Antibody variants against a bacterial acylphosphatase

This site on a bacterial acylphosphatase poses a mixed chemical problem. Its strands display aromatic rings among polar and charged groups, while an adjoining helical stretch sets acidic side chains beside hydrophobic ones. An antibody must cover the oily parts without leaving buried polar groups unpaired. Binding has not been measured, and every structure and outcome here is a computed prediction.

Target sequence: MLKQVHLYIKGDVIGVGFRAWTKIQAKIIGVTGWVKNVHIHEDIYGTGGGVEAQIQGEEEKVKQIIELIKNGPPVSHVSGVQIFWQEPKEIFDEFKIVK

Starting antibody Fv: VH: EVQLVESGGGLVQPGGSLRLSCAASGFIFYIFVMNWVRQAPGKGLEWVGEIDNEDSDYTTHYAESVKGRFTISRDDSKNSLYLQMNSLKTEDTAVYYCARARPRWFGEKTGYGAFDPWGQGTTVTVSS VL: DIVMTQTPLSLSVTPGQPASISCKSSQSLLFSDGKNYLNWVLQKPGQSPQRLIYEASNRSSGVPDRFSGSGSGTDFTLKISRVEAEDVGVYYCMQSYSGYTFGQGTKLEIK

In silico complex, binder last:
């Protein structure tokens, strides 16, 4: 059964290869969706930015990549992740980095 | 535009009940911590309570003065916040505002967000 | 509970002159993230409150640069470099370090 999650990711996660790393993990695990940098969104992230992602796949695979994202790539520091499970409305056929 | 609009205020007798609503538009409602703040006539601002988002399992907190009598709920599919007020007292007479705060990233290990925006307010009068 | 004390409680200012409002907290509002969880709220006559300053010194979008916030720990100040007629209202400081507590308010009037 297809599951979807929307993630908001805070920390030292911009300019550290986070999006590219996430795409690689998504391909290895077998999930689809997208990831992007958010440079200015004070009402959510405060006086910094973060990373936003939407991920589709089998529930166990989606849970697996969420746990990887909580740690991030070695050069990053993830200080928090907000997780929102959703009903899929559109089907993603790849995992994309969004500008 | 980011907007909050309260409704449901009115005149009610002591011991009565009233349900307030707050309609949100212009932003992604489900991520934010939502709050109620009140202002008695001629007085300052008083925080009433909050409801956190789905990530926190909709955790609520209340001011001591309303605990056990007021219940905050939200419906993220309707972009709506609610305040159920029971066992109303004359000292509950106030203008009631809903207000948006940013999500808390570390639970209680970080400071809370400031309120932005505030709604226009709805007036509750508790009088015999 | 964190007590917030504002001074003065009332201010009458000639247009074009500066104004300054002090806010003191009963305990430090400086969190381990290096931020001060002190905010300023303005309520203009007949209007709902609006956020002016968050985290001690950051102006909200649309707030003129004649408003500035400063301070750290327990002592904070809101300054208006040149008061204008549209600045009348009640100014509240609010701590958001642990829950939410407002000061008593400072009423600003034009003389």

Numbering is sequential along each chain. Antibody residues are marked VH or VL, and unmarked residues belong to the target. Each trial alters the best design so far, the incumbent, and is compared with it.

1. What follows from changing Y to I at VH position 30? Result: Predicted binding is reduced, and the starting design stays. The tyrosine hydrogen-bonds to Y8 and rests against F84, whereas isoleucine keeps only the F84 contact. Nearby VH I28 and VH I31 gain packing, but VH W105 loses its hydrogen bond to the I44 backbone and VL R51 its salt bridge with E42. The added packing apparently cannot repay the lost polar bonds.

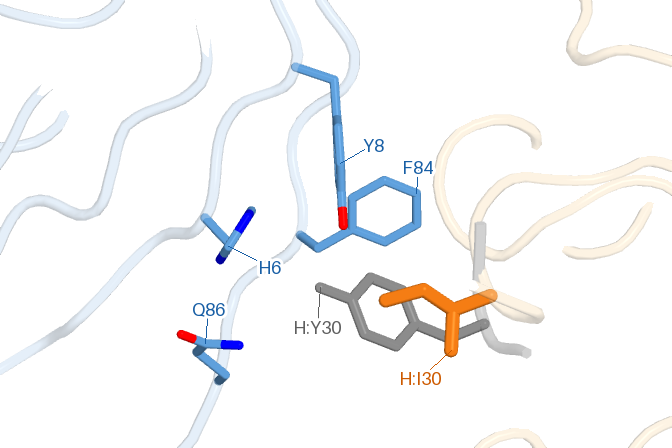
Y to I at VH position 30 is shown near target Y8 and F84, with the old side chain gray, the new one orange and target residues blue. Throughout, dashed lines are the polar contacts of just the one model drawn; the description keeps to bonds found in a majority of the models.

2. How does F to I at VH position 106 fare? Result: The predicted effect is positive, and the variant becomes the incumbent. Phenylalanine lies against S79, while isoleucine only grazes S79 and G80. Elsewhere, VH E108 gains a salt bridge with K10 and the like-charged VL K35 is no longer near that lysine, although VL contacts with E42 are lost. The benefit may come from better charge pairing more than from the isoleucine itself.

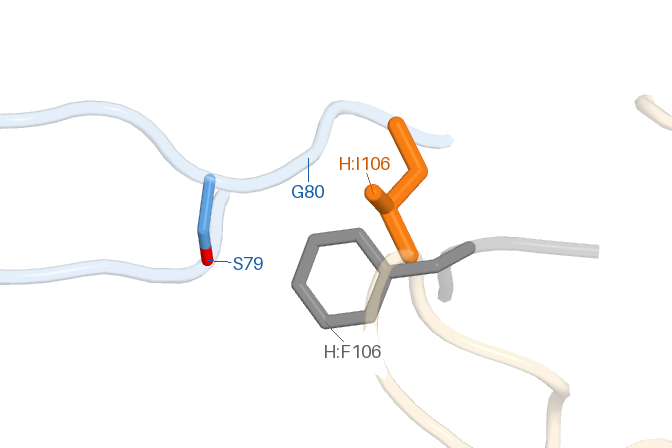
F to I at VH position 106 is shown with target S79 and G80.

3. What does N to Q at VH position 53 do? Result: Predicted binding is greatly reduced, so asparagine stays. Both amides hydrogen-bond to Q82 and touch F84. With glutamine, however, packing disappears between VH Y30 and Y8, VH E54 and F84, and VH D55 and Q82. The extra methylene probably disturbs a close fit.

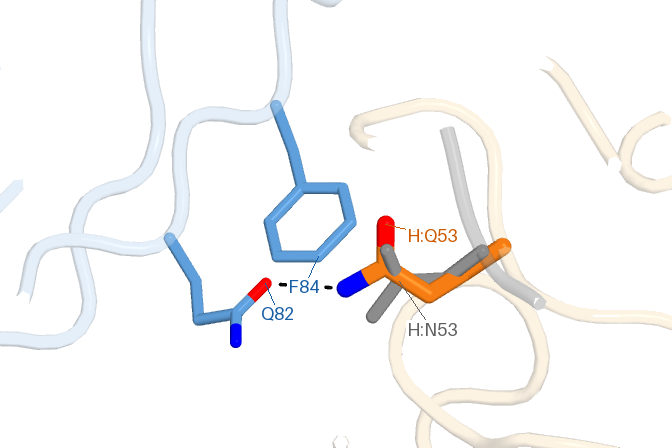
N to Q at VH position 53 is shown with target Q82 and F84.

4. What is the effect of W to N at VH position 105? Result: The change is predicted to be very harmful and is dropped. Tryptophan contacts Y8, K10, Y45, G80 and Q82, and hydrogen-bonds to the I44 backbone. With asparagine, the antibody cannot be placed reliably on the target. A small amide presumably cannot replace the broad indole ring that spans strand and helix.

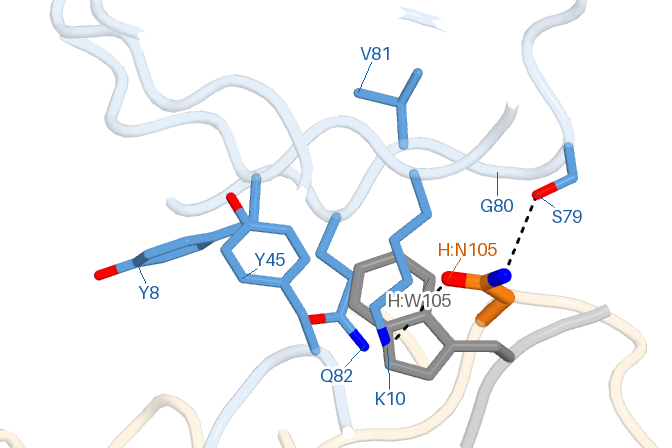
W to N at VH position 105 is shown among target Y8, K10, Y45 and Q82.

5. How do Y to W at VH position 30, I to T at VH position 31 and Y to F at VL position 54 fare together? Result: The variant is far inferior by the score and is set aside. In the incumbent, VH Y30 bonds to Y8, VH I31 nestles against Y8, I44 and F84, and VL Y54 skims E42. The variant has no dependable modelled arrangement. Extra bulk at VH position 30 or polarity at VH position 31 could be responsible, but the effects cannot be separated.

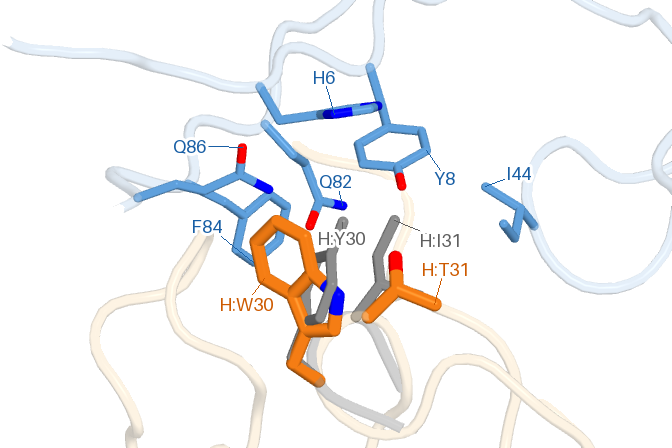
Y to W at VH position 30 and I to T at VH position 31 are overlaid on the earlier design's pose near target Y8, I44 and F84.

6. What happens with E to Q at VH position 54? Result: Predicted binding is improved, and the change is carried forward. Glutamine keeps the contact with F84 and adds a hydrogen bond to the W85 backbone. Unlike a carboxylate, an amide can donate hydrogen bonds, and it costs less to remove from water. Either property may explain the gain.

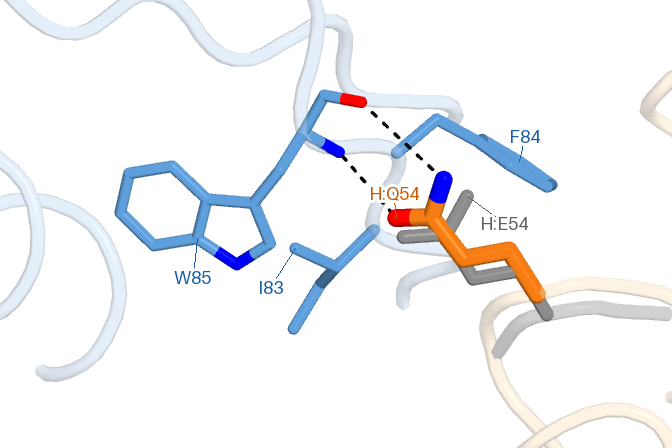
E to Q at VH position 54 is shown with target I83, F84 and W85.

7. What comes of combining, in VH, I to L at position 31, R to T at position 102 and W to K at position 105? Result: The predicted effect is strongly negative, and the incumbent stands. Before the changes, VH I31 covers hydrophobic residues, VH R102 bonds to the E42 backbone and touches D43, and VH W105 makes its broad contact. Afterwards, no trustworthy complex emerges. Given trial 4, losing tryptophan is a likely cause, though the other changes may contribute.

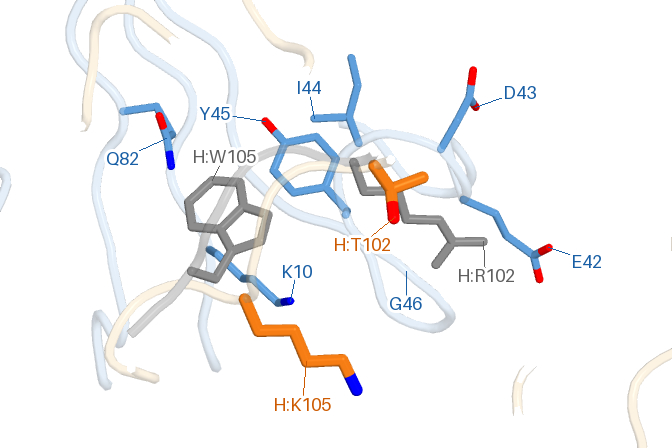
R to T at VH position 102 and W to K at VH position 105 are overlaid on the earlier design's pose near target K10, E42, D43 and Y45.

8. What if VH takes F to R at position 32, R to K at position 102 and E to Y at position 108? Result: The set is predicted to be harmful and is not kept. VH R32 gains a bond to the D43 backbone but lacks phenylalanine's contact with I44. VH K102 loses arginine's bond to the E42 backbone, and VH Y108 merely leans on K10 where glutamate forms a salt bridge. Any of these losses could matter.

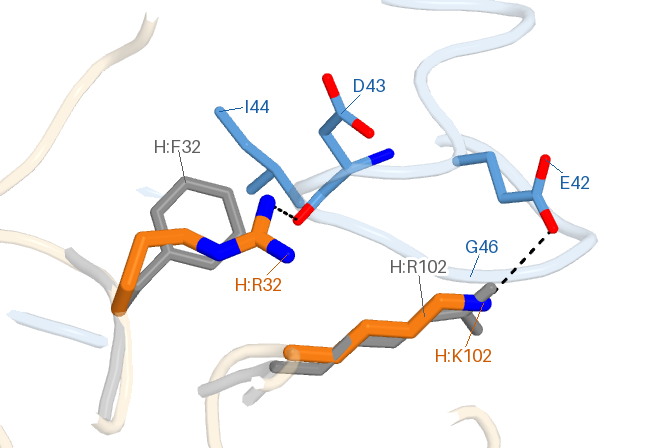
F to R at VH position 32 and R to K at VH position 102 are shown with target E42, D43 and I44.

9. How does I to R at VH position 28 compare? Result: Predicted binding is essentially unchanged, and the incumbent remains. Isoleucine scarcely reaches Y8, while arginine hydrogen-bonds to it and forms a salt bridge with E52. The cost of dehydrating and ordering a flexible, charged side chain may offset these bonds.

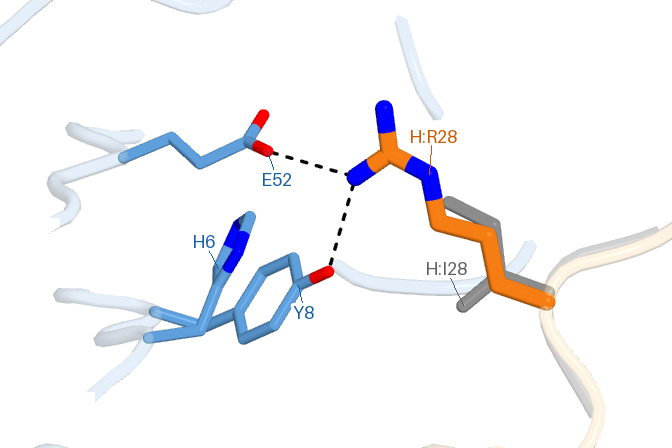
I to R at VH position 28 is shown with target H6, Y8 and E52.

10. What follows from D to S at VH position 55, P to I at VH position 103 and F to G at VL position 31? Result: The combination is predicted to be harmless, but offers no clear gain and is not adopted. VH S55 retains aspartate's bond to the I83 backbone and extends its packing from Q82 to I83 and F84. VH I103 touches Q82 as well as I44, and neither residue at VL position 31 makes lasting contact. Meanwhile, VH Y30 loses its hold on Y8, so gains and losses may cancel.

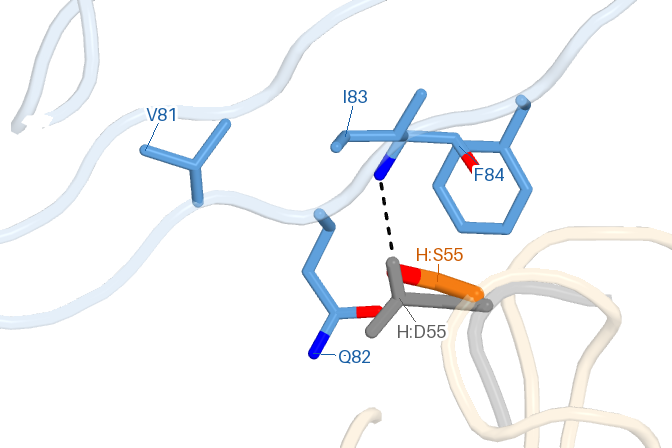
D to S at VH position 55 is shown with target Q82, I83 and F84.

11. What does I to V at VH position 31 do? Result: The predicted effect is about neutral, so isoleucine stays. Valine touches the same Y8, I44 and F84, although VH Y30 no longer packs against Y8. Either branched hydrophobic residue seems adequate here.

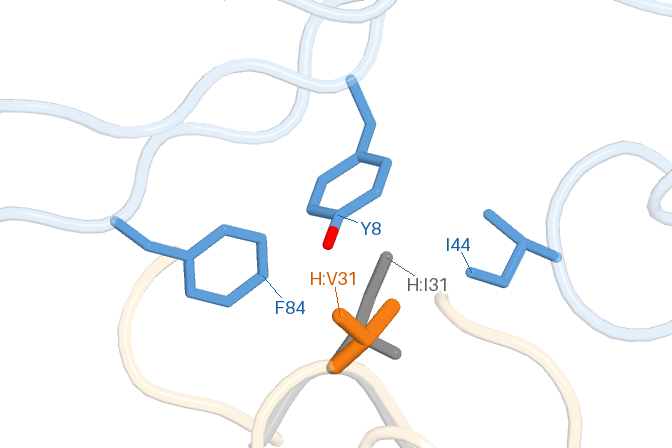
I to V at VH position 31 is shown with target Y8, I44 and F84.

12. What happens when VH combines I to R at position 28, I to V at position 31 and D to S at position 55? Result: The variant is superior by the score and becomes the incumbent. VH R28 adds bonds to Y8 and E52, VH V31 preserves the hydrophobic contacts, and VH S55 adds packing against I83 and F84. Unlike in trials 10 and 11, VH Y30 keeps its contacts with Y8. Small benefits may accumulate, but no single change can take the credit.

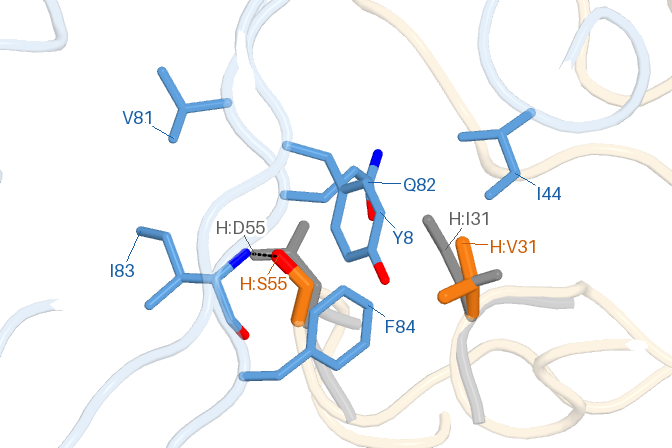
I to V at VH position 31 and D to S at VH position 55 are shown with target Y8, I44, Q82, I83 and F84.

13. What is the effect of D to N at VL position 33? Result: Predicted binding is about unchanged, and aspartate is retained. Neither residue steadily touches the target, which probably explains why removing the charge matters little.

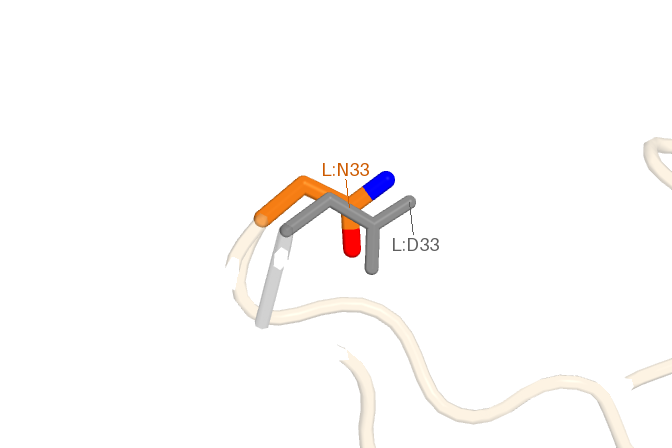
D to N at VL position 33 is shown, with no target residue close enough to draw.

14. How does I to F at VH position 106 fare? Result: This reversal of trial 2 is predicted to be harmless, with no clear gain, so the incumbent stays. Both side chains now only brush S79. The earlier advantage of isoleucine seems to depend on the surrounding sequence, in a way these contacts do not explain.

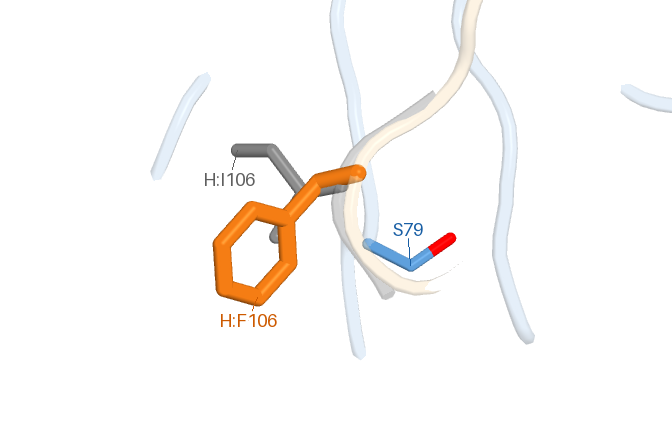
I to F at VH position 106 is shown with target S79.

15. What comes of R to I at VH position 28, V to L at VH position 31 and Y to L at VL position 54? Result: Predicted binding is reduced, and the changes are discarded. VH I28 gives up the bonds to Y8 and E52, and VL L54 loses the hydrogen bond that tyrosine makes to E42 in the incumbent. VH L31 keeps valine's partners, but neighbouring VH F32 loses contact with I44. Missing polar bonds and altered packing are both plausible causes.

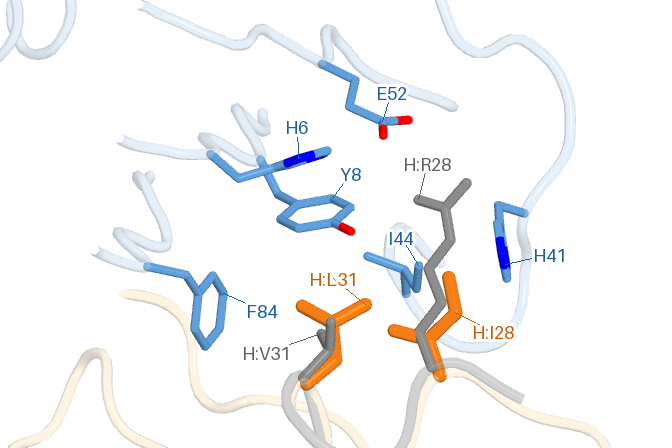
R to I at VH position 28 and V to L at VH position 31 are shown with target Y8, I44, E52 and F84.

The best design overall is that of trial 12, with a confidently modelled interface and predicted binding greatly improved over the start. It differs only in VH, where it carries R28, V31, Q54, S55 and I106.

Its sequence: VH: EVQLVESGGGLVQPGGSLRLSCAASGFRFYVFVMNWVRQAPGKGLEWVGEIDNQSSDYTTHYAESVKGRFTISRDDSKNSLYLQMNSLKTEDTAVYYCARARPRWIGEKTGYGAFDPWGQGTTVTVSS VL: DIVMTQTPLSLSVTPGQPASISCKSSQSLLFSDGKNYLNWVLQKPGQSPQRLIYEASNRSSGVPDRFSGSGSGTDFTLKISRVEAEDVGVYYCMQSYSGYTFGQGTKLEIK

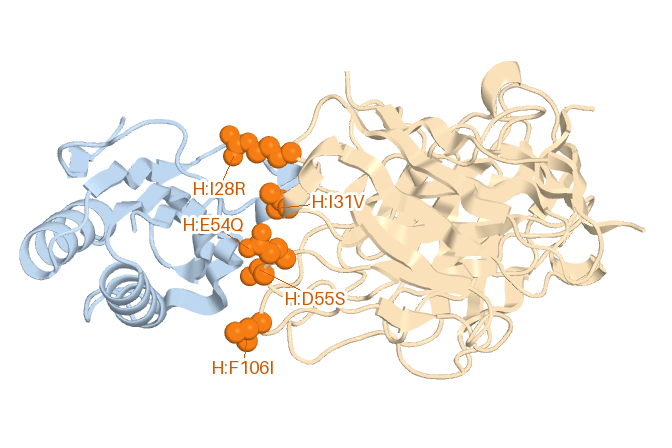
The whole final complex is shown with the target pale blue, the antibody pale orange and side chains that differ from the start as orange spheres.

Against this target, the predictions favor an interface carried mainly by VH, with tryptophan at VH position 105 bridging strands and helix. The patch of Y8, I44 and F84 suits VH Y30, valine or isoleucine at VH position 31, and probably VH F32. Along Q82 to W85, they favor neutral hydrogen-bonding residues: the short VH N53, the longer VH Q54 and, in combination with VH R28 and VH V31, the small VH S55.

Around this core, the favored design pairs VH R28 with E52, VH R100 with D43, VH E108 with K10 and VL Y54 with E42, though none of these pairs is shown to help alone. In that design, VH position 106 and VL position 33 tolerate the alternatives tried. The predictions argue against replacing VH W105 with a polar residue, lengthening VH N53, exchanging VH Y30 for isoleucine, or giving up several surrounding polar bonds at once.